Biochemist: The target is a STAS/SEC14 domain-containing protein from Desulfovibrionaceae, or possibly one domain of it.

Target: MSFDLLFEIRDGYVVGVVTGVIDTPEELLRKIRTMVHKGLDSHLTRFLMDERGLELRLDPHDIIQVADLLEEHNIQSMGGRSACLCNPRLMEQYRACETVYHNRSLSYRVFEREEEAVAWLMR

Starting nanobody: QVQLQESGGGLVQAGDSLRLSCAASGRTSILNLQGWFRQAPGKEREFVAGILLARGSTHYADFVKGRFTISRDNVKNTVYLQMNSLKPEDTAVYYCAAGVFVLDEDFQEDFDYWGQGTQVTVSS

The predicted pose of the binder on its target:
């Protein structure tokens, strides 16, 4: 499966809009690499990721594999934050990701409302 | 962010050796990959050698055939390409490159930063 990713720069953060399907850890890693590259090019480390149009078809083992690779690449030391808006049907799955990323010092939270996400992101 | 500066290029004769250096500056702590590419006139840029910074493992294009060695000085944030037994076919502009996030064993998609290049010319 595949996904589309579009970016918009706002004052102090990057907005990413993700649509389609991610059903392999390799696809998730490619999304994250694209986010890291965009952050480097724009000199920003804070992301609002609108994934409400994304179907994330990864099991917990897949998410752990991705998070372990991010930790190995020392991505947590970049000091970034990601706030995520997801399809409400997938909320339980997305909140499980919070724990996995938090345990690896990756700053990631899931929100239902954009206003709350932006408030946390810019804190 | 990260800036790369090559040095050590020049004009040499077939059979000679050269050592290229690539100094990285700026926010170098985010780098996980450094390497070398080359581009001869009228040809596409091609991978030469790469080094994964965490483990120090090295990778080489097939045409290298043991003639080139990549190495790194972690203290100076400098990567070297020792080129031995140079051939006229090695004539090219050599580019240093660096990457933040390694996804594949094919390193071409993983390089985010590029130097301006240093000319190596090998006469017959």
């Amino acid at each position: 499966m595949s996904f589309d990713l579009l970016f918009e720069i706002r004052d102090g953060y990057v907005v990413g809009v993700v649509t389609g399907v991610i059903d392999t850890p390799e696809e998730l890693l490619r999304k994250i690499r694209t986010m890291v590259h965009k952050g480097l090019d724009s000199h920003l480390t804070r992301f609002l990721m609108d994934e409400r149009g994304l179907e994330l078809r990864l099991d917990p083992h897949d998410i752990i594999q991705v998070a372990d690779l991010l930790e190995e690449h020392n991505i947590q030391s970049m000091g970034g934050r990601s706030a995520c808006l997801c399809n409400p049907r997938l909320m339980e799955q997305y909140r499980a990701c919070e724990t996995v990323y938090h345990n690896r010092s990756l700053s990631y939270r899931v929100f239902e409302r954009e206003e709350e996400a932006v408030a946390w992101l810019m804190r | 962010q990260v800036q790369l500066q090559e040095s050590g290029g020049g004009l040499v004769q077939a059979g000679d050796s050269l050592r290229l250096s690539c100094a990285a500056s700026g926010r170098t702590s985010i780098l996980n990959l450094q390497g070398w590419f080359r581009q001869a006139p009228g040809k596409e840029r091609e991978f030469v050698a790469g080094i994964l910074l965490a483990r120090g493992s090295t990778h080489y294009a097939d045409f290298v055939k043991g003639r080139f060695t990549i190495s790194r000085d972690n203290v100076k944030n400098t990567v070297y390409l020792q080129m031995n037994s140079l051939k006229p076919e090695d004539t090219a502009v050599y580019y240093c490159a660096a990457g933040v996030f390694v996804l594949d064993e094919d390193f071409q998609e993983d390089f985010d930063y590029w130097g301006q290049g240093t000319q190596v010319t090998v006469s017959s």

Where is the site?

Structural biologist: It is mostly helical, spanning target Glu26 to His43 and Leu69 to Met78, with numbering sequential along each chain. The binder's CDR3 makes most of the contacts. Every structure and binding effect here is computed, not measured.

Biochemist: Take arginine in place of Ala54 in CDR2, which has no steady contact, and leucine in place of Phe101 in CDR3, which lies against target Ile32, Arg33, Leu69, Leu70 and His73. Would ordering that give me a better binder?

Structural biologist: Yes, a better one by prediction, and it becomes the working design. Arg54 hydrogen-bonds to the backbone of target Glu72, Leu101 keeps all those neighbours except Leu69, and binder Val100 gains target Val36. Arginine's reach or leucine's fit could be responsible.

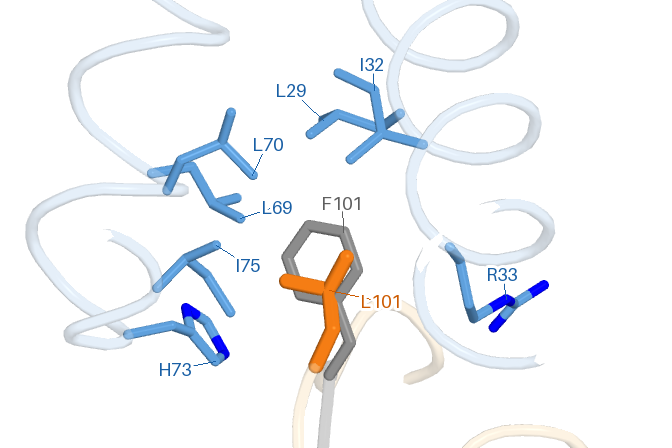
Leucine in place of Phe101 near target Ile32, Arg33, Leu70 and His73, with the old side chain gray, the new orange and the target blue. Only one of the repeated predictions is pictured each time, with dashes for its possible hydrogen bonds; the text counts only contacts that most of the models share.

Biochemist: Is binding better with tyrosine in place of Asn32, isoleucine in place of Val102 and methionine in place of Phe111? Asn32 in CDR1 and Val102 in CDR3 both touch and hydrogen-bond to target His73; Phe111 has no steady contact.

Structural biologist: Better, yes, as modelled, and all three carry forward. Tyr32 rests on target Glu72 and His73 and hydrogen-bonds to Glu72. Ile102 keeps its backbone bond, and Met111 grazes target Arg33. Binder Arg54 gains target Asn74, while binder Asp104 loses a salt bridge to Arg33. The broad tyrosine ring plausibly helps, but it isn't tested alone.

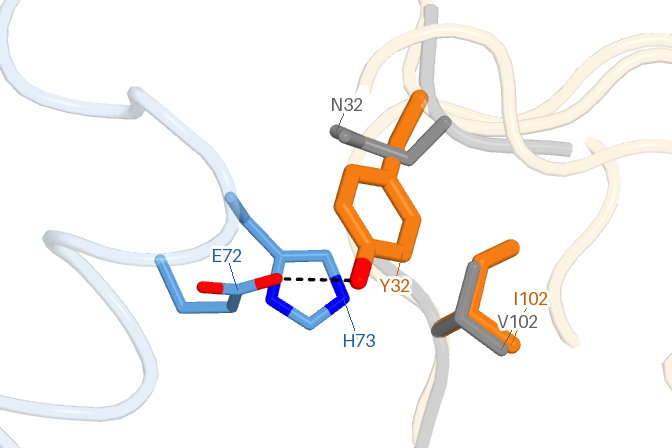
Tyrosine in place of Asn32 and isoleucine in place of Val102, with target Glu72 and His73.

Biochemist: What would you anticipate from glycine in place of Arg27 and arginine in place of Tyr113? Arg27 in CDR1 brushes target Met78, and Tyr113 in CDR3 covers target Leu40.

Structural biologist: A steep predicted decline, with no reliable placement on the target. Arginine is probably a poor cover for leucine, and glycine may loosen CDR1.

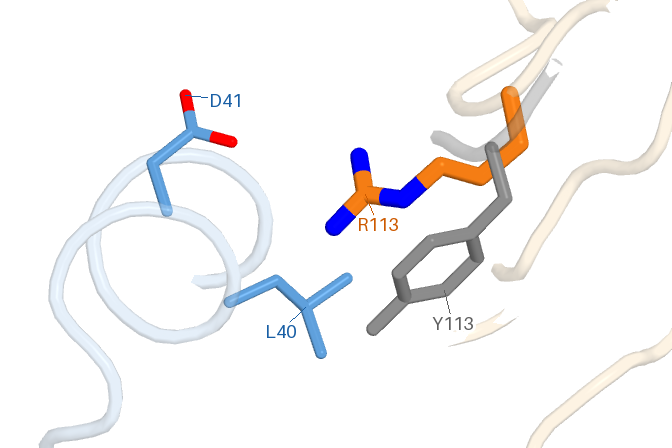
Arginine in place of Tyr113, with target Leu40 and Asp41.

Biochemist: Would binding get stronger with phenylalanine in place of Tyr32, the partner of target Glu72, and methionine in place of Leu101, beside target Ile32 and Leu70?

Structural biologist: No, it is expected to weaken greatly, and the complex becomes uncertain. Phenylalanine lacks the hydroxyl for bonding to Glu72, and methionine is more flexible than leucine. Either could matter.

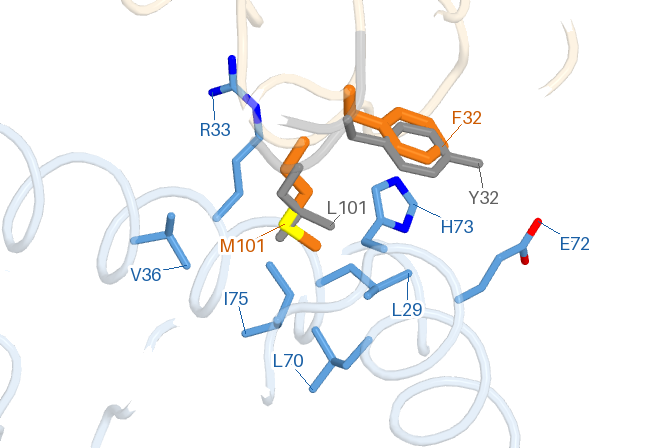
Methionine in place of Leu101 and phenylalanine in place of Tyr32, with target Leu70, Glu72 and His73.

Biochemist: Is aspartate in place of Arg55, with glycine in place of Asp104, favourable or unfavourable? Arg55 in CDR2 salt-bridges to target Glu72, and Asp104 in CDR3 grazes target Arg30.

Structural biologist: Strongly favourable in the prediction, so this is now the working design. Neither new residue makes steady contact, but binder Arg54 takes over the Glu72 salt bridge and leaves target Asn74. Perhaps the adjacent arginines were competing, or glycine lets CDR3 settle.

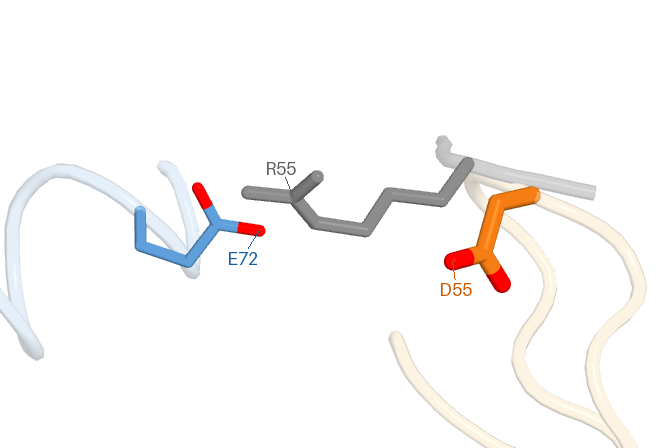
Aspartate in place of Arg55, with target Glu72.

Biochemist: Before I order glutamate in place of Tyr32, threonine in place of Leu101 and arginine in place of Asp110, does that hurt? The first two share target His73, and Asp110 in CDR3 salt-bridges to target Arg33.

Structural biologist: Yes, predicted binding suffers badly, and no dependable arrangement emerges. Glutamate would face target Glu72 and arginine would face Arg33, so like charges probably repel. Threonine also offers less hydrophobic surface.

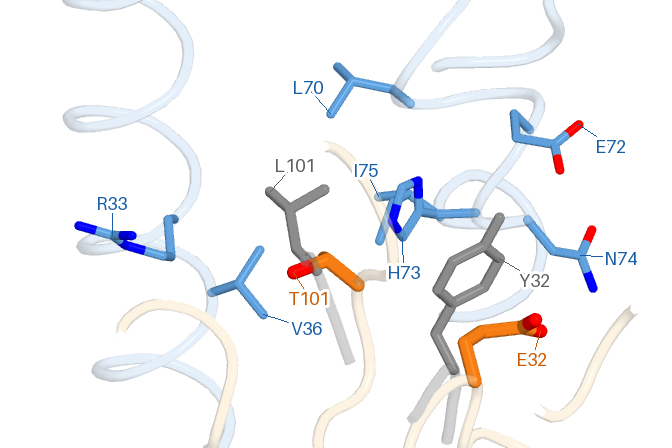
Threonine in place of Leu101 and glutamate in place of Tyr32, overlaid on the earlier pose, with target Leu70, Glu72 and His73.

Biochemist: Would threonine in place of Leu103 and proline in place of Asp106 give a better binder? In CDR3, Leu103 lies against target Leu29, Arg30 and Arg33, while Asp106 has no steady partner.

Structural biologist: No, a much worse one by prediction. Thr103 loses Arg30, and Pro106 stays clear of the target. Binder Asp110 gains a backbone bond to Arg33, but Glu105 loses its bridge to target Arg30, Val100 leaves target Met78, and Tyr32 stops resting on target Glu72. A smaller side chain or a stiffer loop may be responsible.

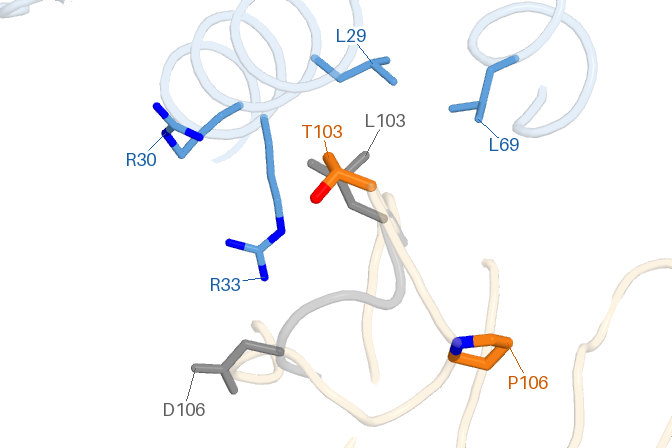
Threonine in place of Leu103 and proline in place of Asp106, with target Leu29, Arg30 and Arg33.

Biochemist: Is binding better with phenylalanine in place of Arg27, which skims target Ser77 and Met78, and tryptophan in place of Tyr113, on target Leu40?

Structural biologist: It's computed to be far worse, with no trustworthy pose. Tryptophan may be too bulky there, though the phenylalanine could equally be the cause.

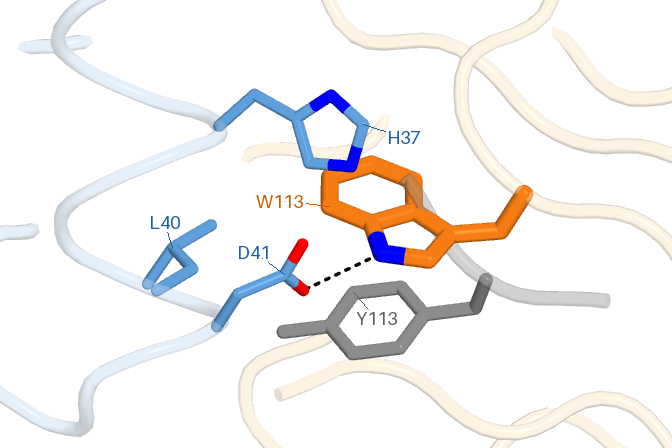
Tryptophan in place of Tyr113, with target His37, Leu40 and Asp41.

Biochemist: What do you anticipate from tyrosine in place of Arg54, phenylalanine in place of Leu101 and glutamate in place of Asp110? They currently engage target Glu72, the Ile32 and Leu70 patch, and Arg33, respectively.

Structural biologist: A large modelled decline. Tyr54 and Glu110 touch those partners without salt bridges, and Tyr54 also lacks the backbone bond. Phe101 keeps leucine's contacts. Binder Glu105 and Glu109 lose their bridges too, and Val100 leaves target Val36. Lost charge pairing is the likeliest explanation.

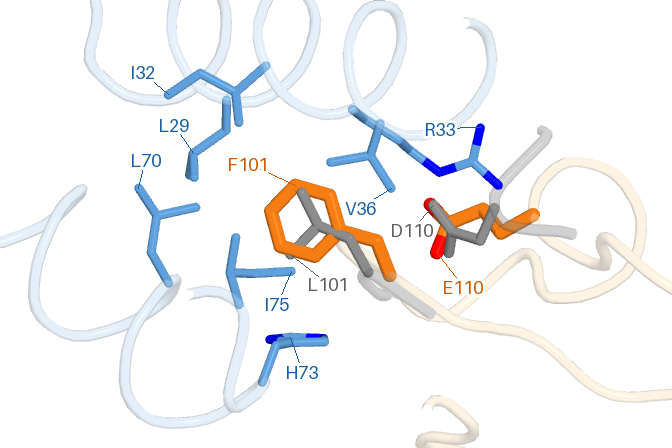
Phenylalanine in place of Leu101 and glutamate in place of Asp110, with target Ile32, Arg33 and Leu70.

Biochemist: Would binding strengthen with leucine in place of Tyr32, on target Glu72 and His73, and glutamate in place of Asp110, paired with target Arg33?

Structural biologist: No, it is predicted to weaken sharply, leaving the pose unresolved. Leucine cannot supply tyrosine's hydrogen bond, and glutamate's extra length may misplace the charge.

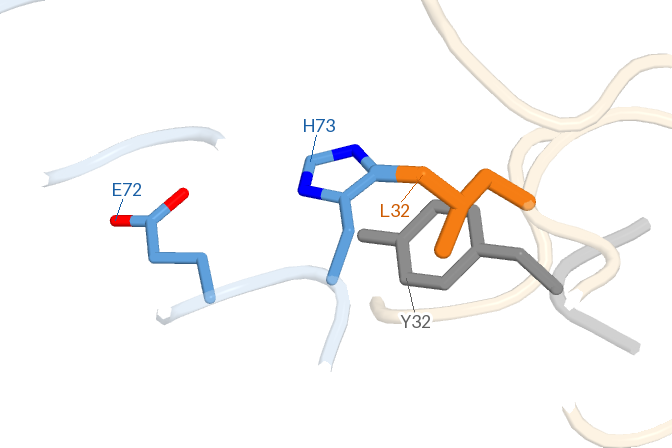
Leucine in place of Tyr32, with target Glu72 and His73.

Biochemist: Favourable or unfavourable: lysine in place of Tyr32, alanine in place of Leu101 and leucine in place of Asp110? The originals meet target Glu72, Leu70 and Arg33, respectively.

Structural biologist: Very unfavourable as computed, with no convincing complex. Lysine could in principle pair with Glu72, but the mutant gives up a ring, hydrophobic bulk and an acid together.

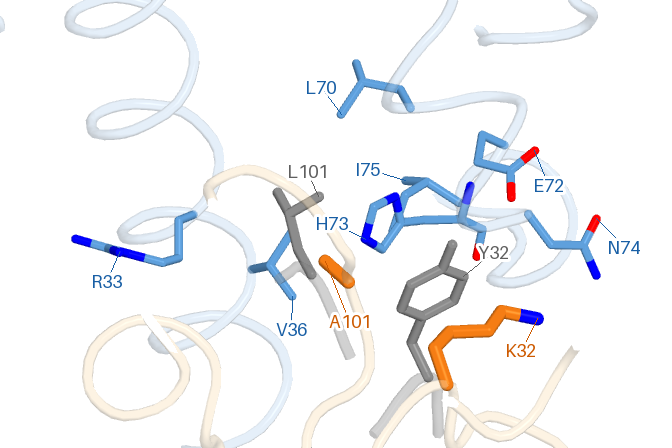
Alanine in place of Leu101 and lysine in place of Tyr32, overlaid on the earlier pose, with target Leu70, Glu72 and His73.

Biochemist: Does it hurt to put alanine in place of Glu105, glycine in place of Asp112 and arginine in place of Tyr113? In CDR3, Glu105 pairs with target Arg30, Asp112 hydrogen-bonds to target His37, and both Asp112 and Tyr113 touch target Leu40.

Structural biologist: Yes, predicted binding suffers greatly, and the binder shifts. Ala105 loses contact, Gly112 only brushes His37, and Arg113 bridges to target Asp41. Binder Tyr32 loses target Glu72, and Val100 loses target Met78. The new salt bridge apparently cannot repay those losses.

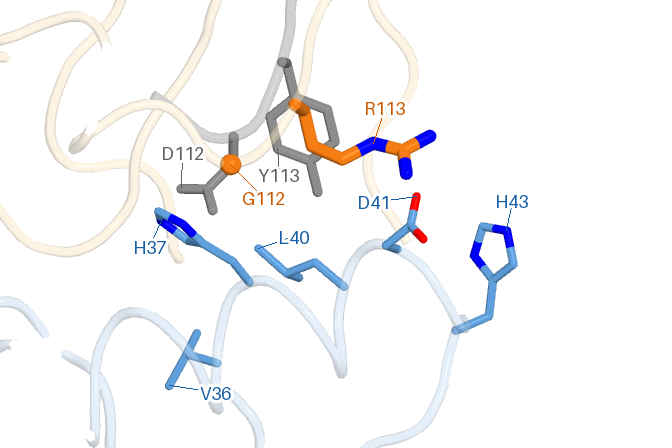
Glycine in place of Asp112 and arginine in place of Tyr113, with target His37, Leu40 and Asp41.

Biochemist: Would I get a better binder with arginine in place of Tyr32, threonine in place of Ile102 and alanine in place of Tyr113? The first two engage target His73, and the third target Leu40.

Structural biologist: No, a far worse one in the modelling, and its position is uncertain. Threonine could keep the backbone bond to His73, so I suspect the loss of the tyrosine rings.

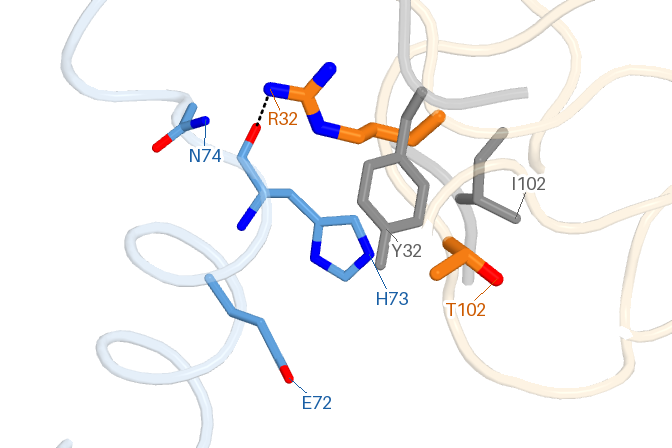
Arginine in place of Tyr32 and threonine in place of Ile102, with target Glu72, His73 and Asn74.

Biochemist: Is binding better with phenylalanine in place of Arg27, near target Met78, and valine in place of Leu103, against target Leu29, Arg30 and Arg33?

Structural biologist: No, it's expected to be much worse. Phe27 has no steady contact, while Val103 keeps leucine's neighbours. Binder Gln1 gains a hydrogen bond to target His43, but Glu105 and Glu109 lose their salt bridges and Tyr32 stops resting on target Glu72. Contacts at the replaced positions hardly explain so large a drop.

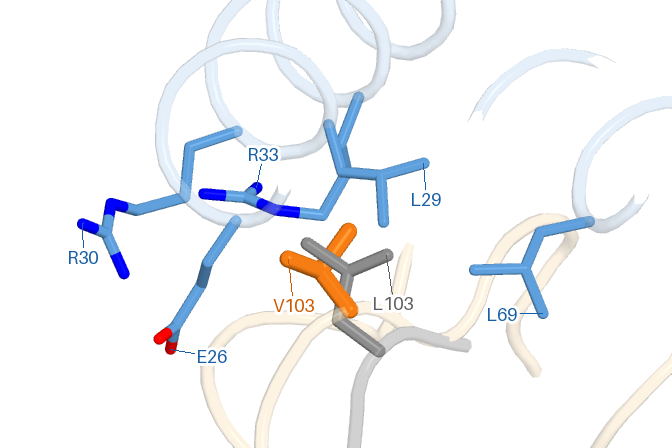
Valine in place of Leu103, with target Leu29, Arg30 and Arg33.

Biochemist: What would you anticipate from lysine in place of Leu101, against target Ile32 and Leu70, and glutamine in place of Met111, which now grazes target His37?

Structural biologist: A severe predicted decline, without a credible pose. Lysine would bring a charge into a largely hydrophobic patch beside target Arg33, which seems the likelier cause.

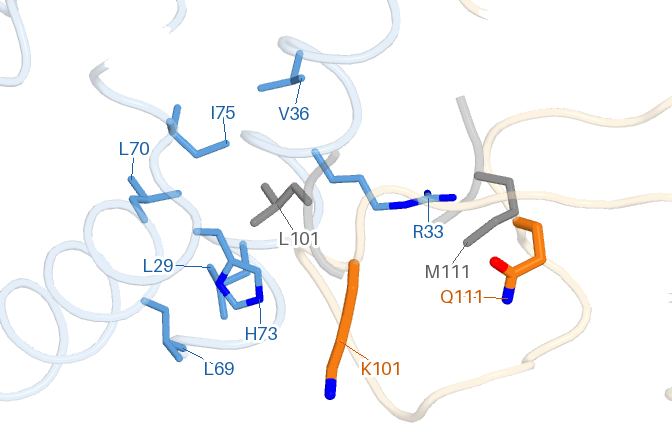
Lysine in place of Leu101 and glutamine in place of Met111, with target Arg33, Leu70 and His73.

Biochemist: Would binding strengthen with phenylalanine in place of Val100, proline in place of Ile102 and aspartate in place of Leu103? Val100 touches target Val36, Leu40 and Met78, Ile102 bonds to target His73, and Leu103 covers target Leu29.

Structural biologist: No, it is computed to weaken greatly, with no reliable docking. Phenylalanine may crowd its neighbours, proline has no backbone NH to donate, and aspartate suits a leucine surface poorly.

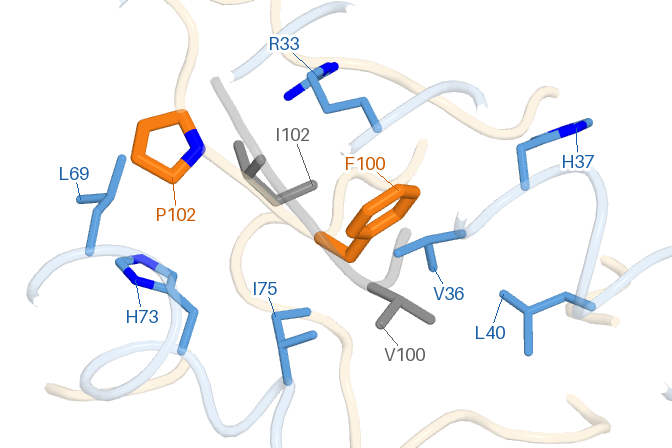
Phenylalanine in place of Val100 and proline in place of Ile102, with target Val36, Leu40 and His73.

Biochemist: Which design is best overall?

Structural biologist: The working design, carrying Tyr32, Arg54, Asp55, Leu101, Ile102, Gly104 and Met111. It is predicted to bind far better than the start, with a confidently modelled interface.

Its sequence: QVQLQESGGGLVQAGDSLRLSCAASGRTSILYLQGWFRQAPGKEREFVAGILLRDGSTHYADFVKGRFTISRDNVKNTVYLQMNSLKPEDTAVYYCAAGVLILGEDFQEDMDYWGQGTQVTVSS

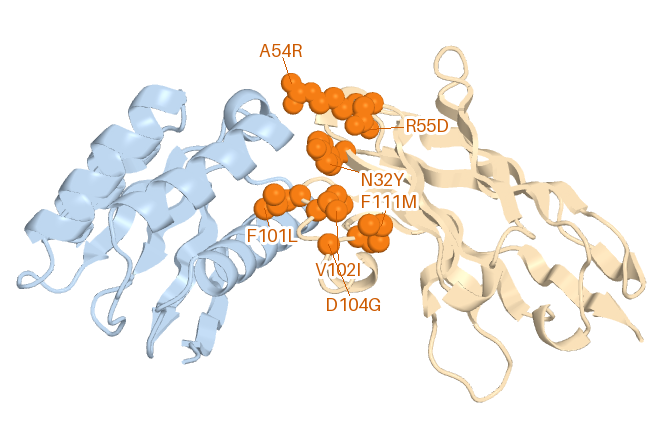
The whole final complex, with the target pale blue, the binder pale orange and side chains that differ from the start as orange spheres.

Biochemist: So what does this target want from a binder?

Structural biologist: The predictions favor a hydrophobic CDR3 stretch: Val100 on target Val36, Leu40 and Met78, Leu101 on target Ile32 and Leu70, and Leu103 on target Leu29, with the backbone of Ile102 bonding to target His73. Around it they favor acids, with binder Glu105 facing target Arg30, Glu109 and Asp110 facing Arg33, and Asp112 facing His37. Binder Tyr113 covers target Leu40, while Tyr32 and Arg54 hold target Glu72.

They argue against charged or small residues in the hydrophobic stretch, replacing either of those tyrosines, and altering Asp110, even to glutamate. Every mutant combines replacements, so each single-position preference remains an inference.